The binder covers a patch of short strands and neighbouring loops, where exposed aromatic side chains lie among acidic ones. The patch belongs to a type II toxin-antitoxin system RelE/ParE family toxin from Aurantimicrobium, and the binder is a 72-residue helical miniprotein. Every structure and binding outcome here comes from computation, and none from measurement.

Target sequence: MTTTIPWIFYVSEVGRPVVQREIEKLKLDRYELVVFERVLLRLEAQDSTWHDSTYLGREIWEARIRLINRQVRVLYSMELEERIHLALLAAVKKTQKVPQQWITLALARRSSWRSRMDERD

Starting binder: DKEVDKLLKKAEKAVQKFQESGSTKDLKKFIKILEKLLKVDPNNLEAQQLLIYAKNQLKKHEEEEEKEEEEQ

Predicted structure:
């Protein structure tokens, strides 16, 4: 039986739900939200297809959500001790390559998250 | 360290090749590189994440092959 790896969305040091707000800014319609949630659920269940995610290097992954009119990406890390997908950034991708600035921001957010987790132990 | 870095670079290229082709052949090559890397550095978090991904993809490929055999 495959275990699940649930999603946690990055929250800033002062408690702001920055990734949730990034997703809200996408203004996903009802159909788009269903597709978005299905991709995340497949990853959570460890039942993703090889099209659902891409490894970007430096322990950063992108979840690939292909909507009718646009491509959405959720950059995330797999935090193995916590057994979660940590969502670090959500945005509309307008080119074939994920911008380096997105990877840089994701790395910074992951570092901030990890430092707070170490302190809570 | 240099060996771990070289194996990680090979693994990154192999996952890209698998993600371009979707083939079981490329997936199995990717897994072999990861197993070699984890033999050298068993606690490598990047390699562990990649192996989890690769094994899940191999399971899905095996499930597709079983369905095709039942149809024949």
């Amino acid at each position: 039986m495959t275990t699940t790896i649930p999603w946690i969305f990055y929250v800033s040091e002062v408690g702001r739900p920055v990734v949730q707000r990034e997703i809200e800014k996408l203004k996903l319609d009802r159909y788009e939200l269903v597709v978005f949630e299905r991709v995340l659920l497949r990853l959570e269940a460890q039942d993703s297809t090889w099209h659902d995610s891409t490894y970007l290097g430096r322990e950063i992954w992108e979840a690939r959500i292909r909507l009718i009119n646009r491509q959405v990406r959720v950059l995330y890390s797999m935090e193995l001790e916590e057994r979660i997908h940590l969502a670090l950034l959500a945005a509309v991708k307008k080119t074939q390559k994920v911008p380096q600035q997105w990877i840089t921001l994701a790395l910074a957010r992951r570092s901030s998250w990890r430092s707070r987790m170490d302190e809570r132990d | 360290d240099k060996e771990v870095d070289k194996l990680l670079k090979k693994a990154e290229k192999a996952v890209q090749k698998f993600q371009e082709s979707g083939s079981t052949k490329d997936l199995k090559k990717f897994i072999k590189i990861l197993e070699k890397l984890l033999k050298v550095d068993p606690n490598n978090l990047e390699a562990q994440q990649l192996l989890i991904y690769a094994k899940n993809q191999l399971k899905k490929h095996e499930e597709e092959e079983e369905k095709e055999e039942e149809e024949q």

Substitutions are always in the binder. Each round is compared with the parent, the best design up to that point.

## Round 1

What does L45->V + E46->R + Y53->R do, given that L45 grazes target E59 and L80, E46 hydrogen-bonds to target Y55, and Y53 rests on target W61?

The variant ranks far worse and has no reliable pose. Reversing a charge and removing an aromatic ring could each be costly, but their effects cannot be separated.

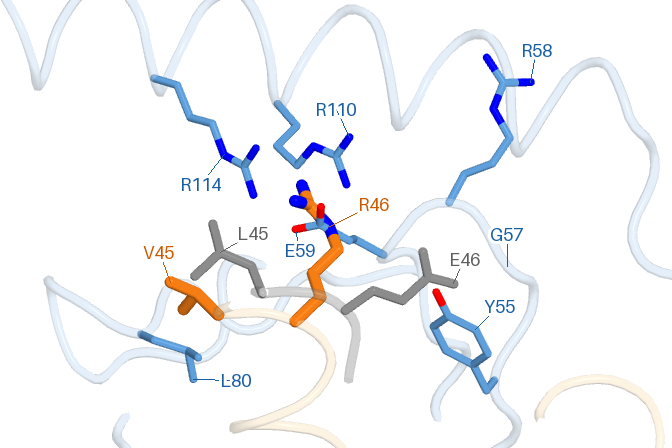
E46->R + L45->V is laid onto the parent's pose near target Y55, E59 and L80, with old side chains gray, new ones orange and target residues blue. Each close-up shows one of several predicted models, with close polar atoms joined by dashes; the text follows the consensus of the predictions, so the two can differ.

## Round 2

Binder L50 lies against target Y55 and W61. How does L50->M fare?

Predicted affinity increases, and this becomes the parent. M50 touches the same rings, while binder Q49 gains packing against target W61. The flexible, unbranched methionine may fit the rings more closely.

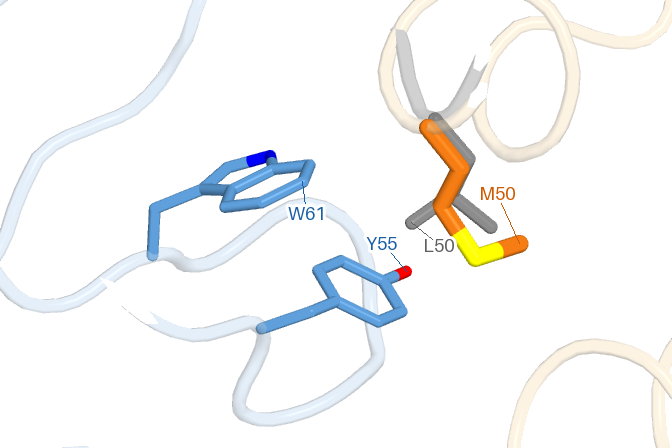
L50->M is shown with target Y55 and W61.

## Round 3

What about Q49->P + Y53->H + Q57->H? Q49 hydrogen-bonds to target E59, W61 and M78, Y53 touches target W61, and Q57 bonds to target S48 and W50.

Predicted binding is much weaker. The pose shifts, and although both histidines make hydrogen bonds, P49 keeps only packing against target M78. Proline may also distort the helix, though no substitution is isolated.

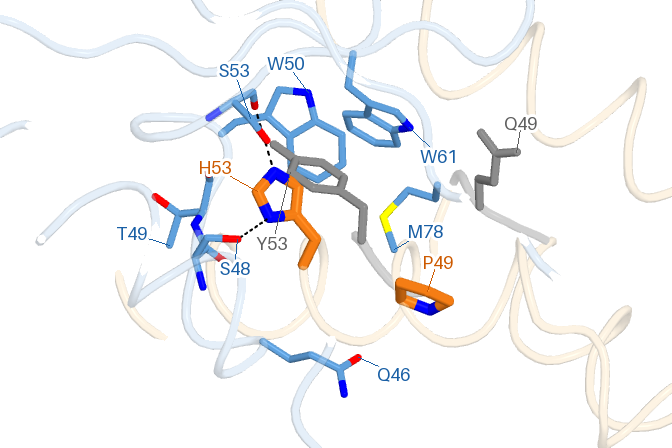
Y53->H + Q49->P is shown with target S48, W50, W61 and M78.

## Round 4

G22, in a binder loop, only brushes target W50, while E46 bonds to target Y55 and the R58 backbone. What follows from G22->W + E46->Q?

The pair is predicted to be very harmful, leaving no dependable pose. Either the added bulk or the lost charge could be responsible.

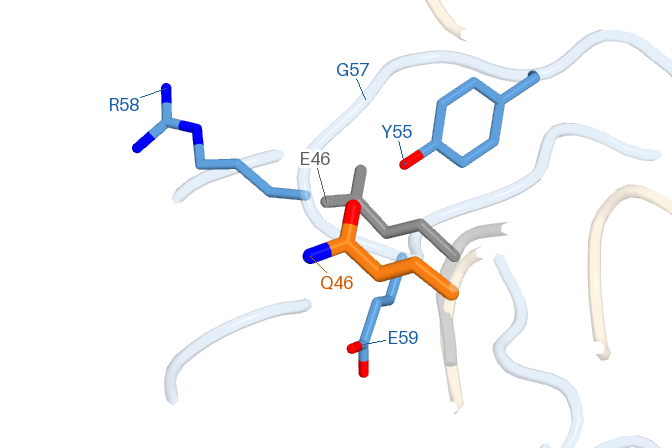
E46->Q is shown with target Y55, R58 and E59.

## Round 5

How does L45->R + Q48->R perform, where L45 touches target E59 and Q48 touches target L80?

It ranks better, and both arginines are carried forward. R45 forms salt bridges with target E59 and E81, despite lying near target R114, and R48 stays against target L80. Positive charge plausibly suits this acidic edge, but the credit belongs to the pair.

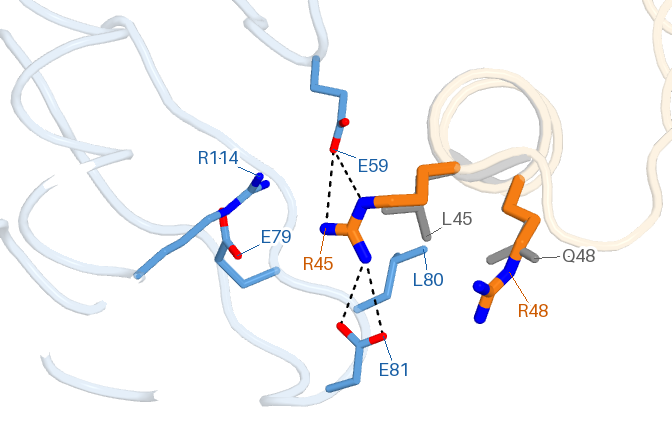
L45->R + Q48->R is shown with target E59, L80, E81 and R114.

## Round 6

Binder Q49 both packs and hydrogen-bonds among target E59, W61, M78 and L80. What happens with Q49->M?

Predicted affinity decreases sharply, and no pose is trustworthy. Methionine is similar in size but lacks the amide, suggesting that this site needs hydrogen bonds as well as bulk.

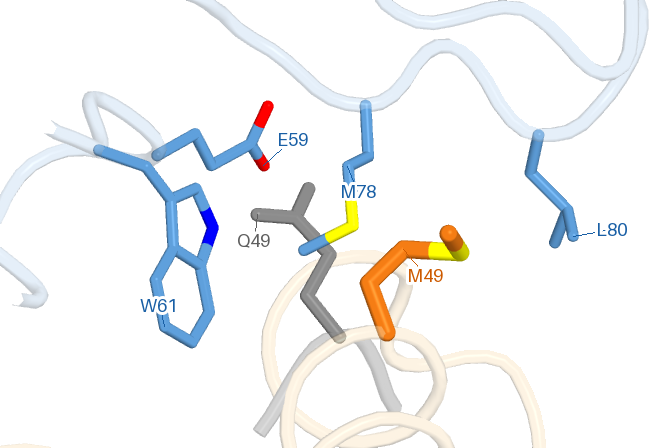
Q49->M is shown with target E59, W61, M78 and L80.

## Round 7

What is the effect of M50->G, at the position resting on target Y55 and W61?

The design ranks far worse. G50 scarcely reaches target W61, and binder E46 loses its bond to the target R58 backbone. Glycine probably leaves a hollow beside the rings and may loosen the helix.

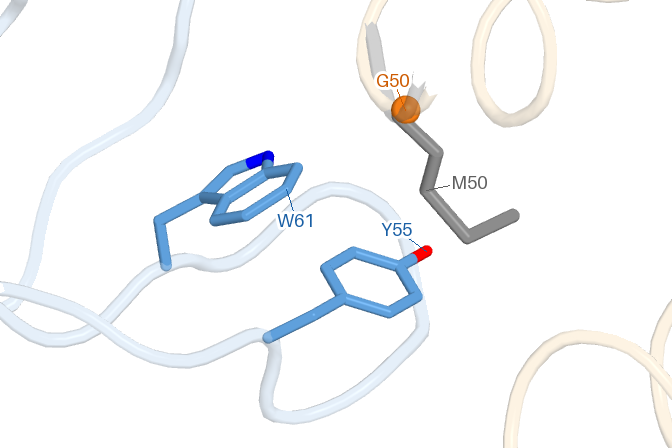
M50->G is shown with target Y55 and W61.

## Round 8

F18 packs against target W50, E20 grazes it, and Q49 bonds to target E59 and W61. How does F18->G + E20->G + Q49->E turn out?

Predicted binding is far weaker, with no credible pose. Two glycines could destabilize the first helix, and E49 would put negative charge beside target E59.

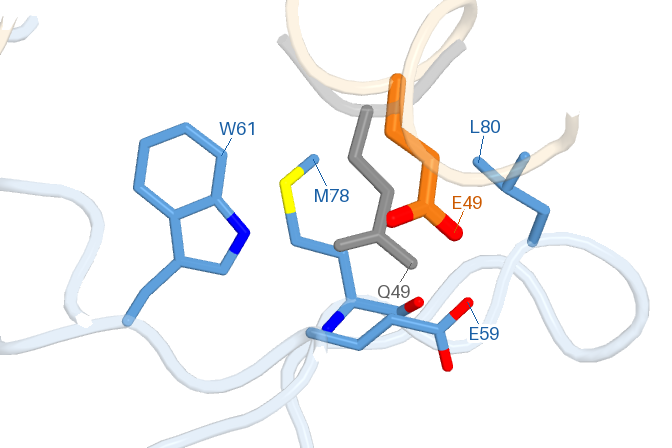
Q49->E is shown with target E59, W61, M78 and L80.

## Round 9

What comes of Q16->F + F18->Y + G22->Y? Q16 bonds to the target Y55 backbone, F18 leans on target W50, and G22 hardly meets it.

The trio is predicted to be helpful and becomes the parent. F16 covers target Y55 and L56, and Y22 covers target W50 and H51, while Y18 makes little contact. Broader aromatic packing may explain the joint gain. Elsewhere, binder K59 gains a salt bridge to target D47, and binder R45 loses packing against target E59.

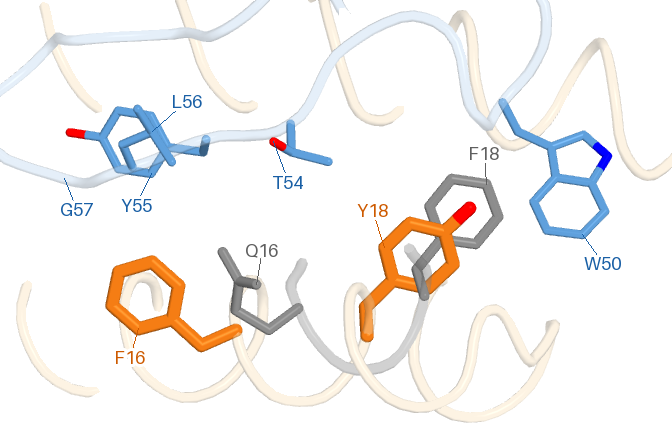
Q16->F + F18->Y is shown with target W50, Y55 and L56.

## Round 10

Binder Q19 lies along target T54 and Y55 and hydrogen-bonds to the Y55 backbone. What does Q19->S do?

Predicted affinity decreases steeply, and the model finds no convincing pose. Serine is probably too short to make the same bond to the strand.

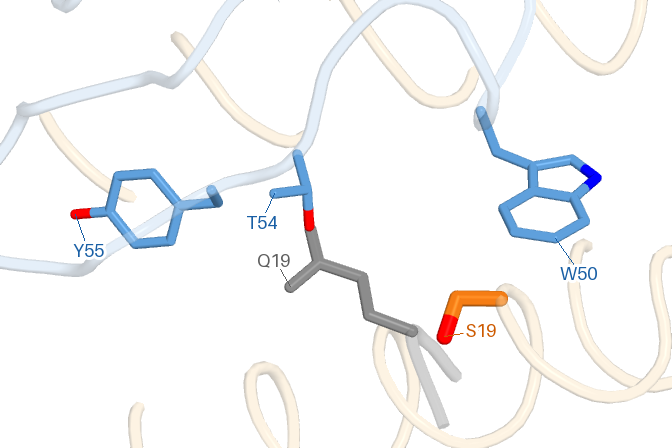
Q19->S is shown with target W50, T54 and Y55.

## Round 11

How does S21->T + Y53->F compare, when S21 has no lasting target contact and Y53 sits on target W61?

It ranks about the same, so the parent stays. T21 remains uninvolved and F53 keeps the ring contact, although binder M50 loses its packing against target W61. The tyrosine hydroxyl seems dispensable.

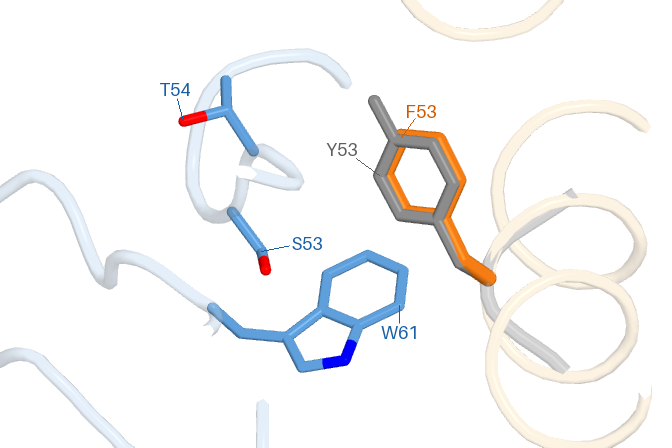
Y53->F is shown with target S53, T54 and W61.

## Round 12

Q19 bonds to the target Y55 backbone, I52 skims target Q46 and L80, and K60 forms a salt bridge with target D47. What about Q19->S + I52->L + K60->R?

This ranks far worse and yields no reliable pose. Q19->S alone does the same, so it could account for the whole loss.

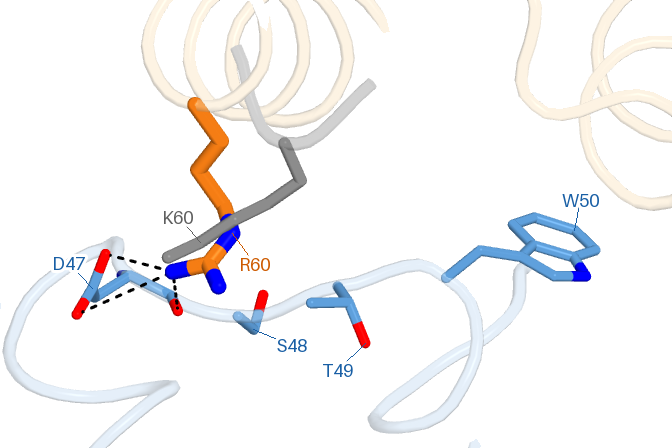
K60->R is shown with target D47, S48, T49 and W50.

## Round 13

What happens with Q19->S + Y22->G + I52->L, where Q19 meets target T54 and Y55, Y22 covers target W50 and H51, and I52 is marginal?

Predicted binding is weaker. S19 touches target T54 and bonds through its backbone to target R64, G22 and L52 offer little, and binder F16 leaves target Y55 and L56. Reduced aromatic packing may contribute, but the contacts do not explain why the loss is milder than with Q19->S alone.

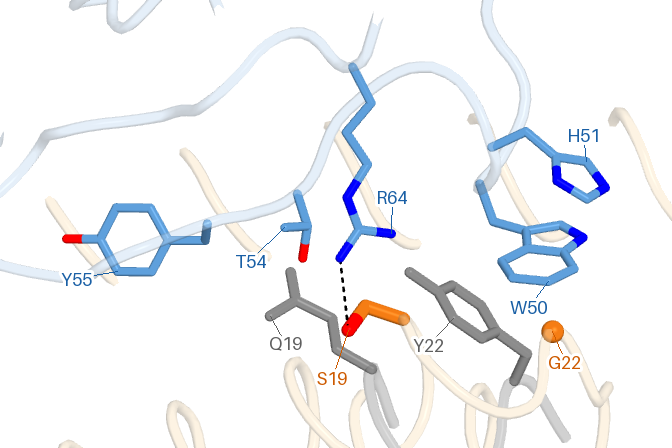
Q19->S + Y22->G is shown with target W50, H51, T54, Y55 and R64.

## Round 14

V15 packs against target Y55, and K60 pairs with target D47. How does V15->S + K60->R fare?

Predicted affinity decreases. S15 barely reaches target Y55 and binder Y22 loses target W50, while R60 keeps the salt bridge. Lost hydrophobic contact is a plausible cause.

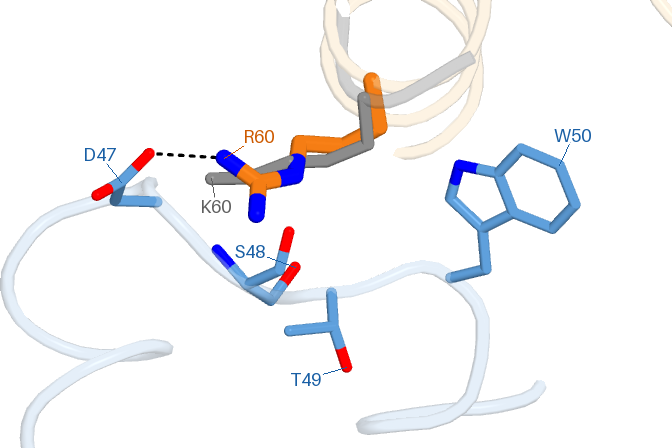
K60->R is shown with target D47, S48, T49 and W50.

## Round 15

And what of K60->R alone, replacing the lysine that lies against target D47, S48 and W50?

It is predicted to be harmless but no better, and is not kept. R60 preserves the salt bridge and adds a bond to the target S48 backbone. Either positive side chain seems adequate, which points to V15->S as the cost in round 14.

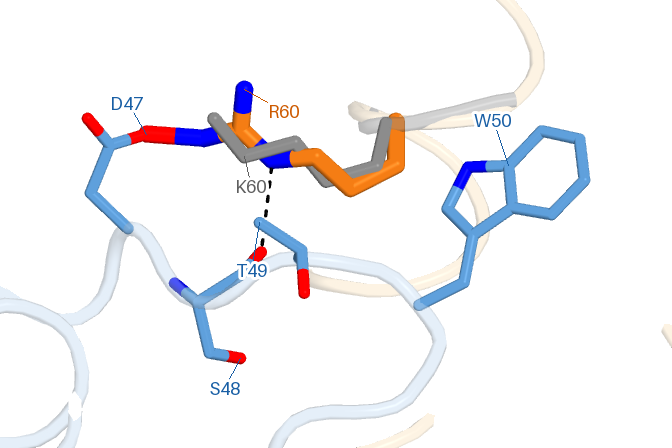
K60->R is shown with target D47, S48, T49 and W50.

## Round 16

What does Q49->L do to a residue that hydrogen-bonds to target E59 and W61 and packs against target M78 and L80?

Predicted binding is much weaker. L49 retains the packing against target M78 and L80 but makes neither bond. As with methionine, hydrophobic contact apparently cannot replace the amide.

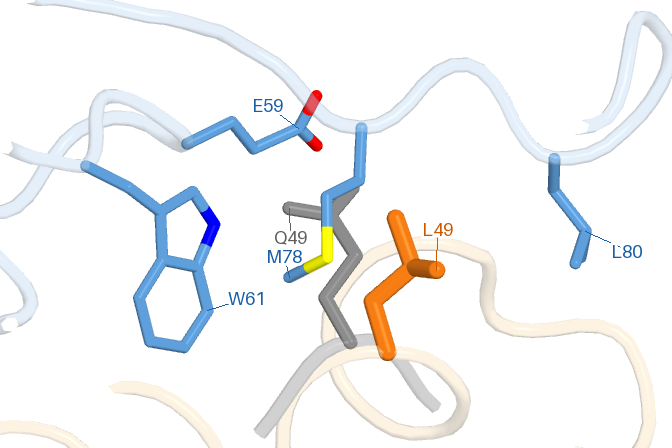
Q49->L is shown with target E59, W61, M78 and L80.

## Round 17

Binder Q19 touches target T54 and bonds to the Y55 backbone. How does Q19->K perform?

It ranks far worse. K19 only grazes target W50 and T54, and binder V15 and F16 both come off target Y55. With serine also unfavorable, this position seems to need glutamine's combination of reach and a neutral amide.

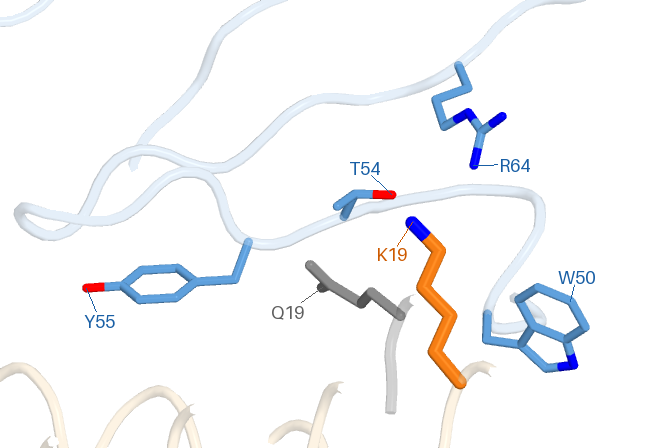
Q19->K is shown with target W50, T54, Y55 and R64.

## Round 18

Y53 rests on target W61, K60 pairs with target D47, and E66 has no stable target contact. What results from Y53->F + K60->R + E66->A?

Predicted affinity is essentially unchanged, and the parent is retained. F53 and R60 preserve the ring contact and salt bridge, while A66 stays clear of the target, which likely explains the tolerance.

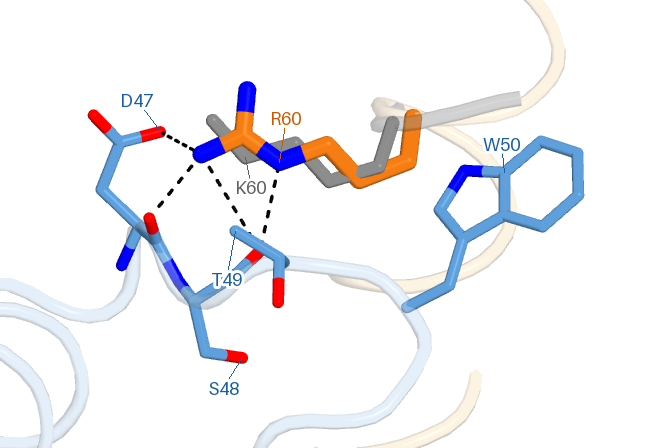
K60->R is shown with target D47, S48, T49 and W50.

## The design and its target

The best design comes from round 9 and carries Q16->F + F18->Y + G22->Y + L45->R + Q48->R + L50->M. It ranks far better than the start, with a confidently predicted interface.

Final binder: DKEVDKLLKKAEKAVFKYQESYSTKDLKKFIKILEKLLKVDPNNREARQMLIYAKNQLKKHEEEEEKEEEEQ

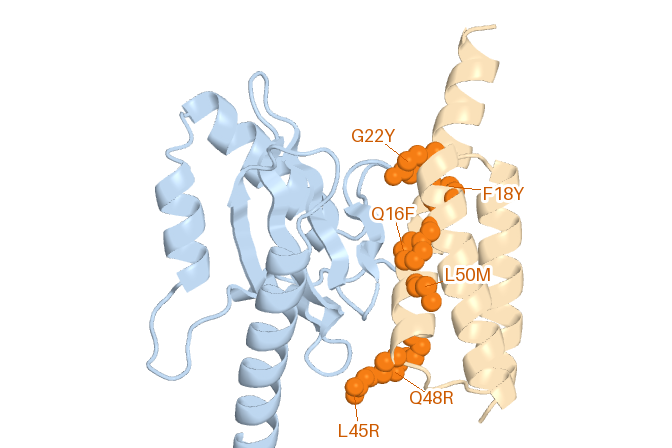
The final complex shows the target in pale blue and the binder in pale orange, with side chains that differ from the start as orange spheres.

The predictions favor glutamine at binder positions 19 and 49, the first bonding to the target Y55 backbone and the second to target E59 and W61. Around these, they favor hydrophobic cover for the target's rings: V15 and F16 on Y55, M50 on Y55 and W61, tyrosine or phenylalanine at 53 on W61, and Y22 on W50 and H51. Support for F16 and Y22 comes only from combined substitutions.

Lysine or arginine at binder position 60 suits target D47. Binder R45 and R48 are favored as a pair, although the R45 salt bridges are absent from the final model. Binder E46 hydrogen-bonds to target Y55 and is sensible to keep, though it is never changed alone.

The predictions argue against serine or lysine at 19, hydrophobic replacements at 49, glycine at 50 and probably serine at 15.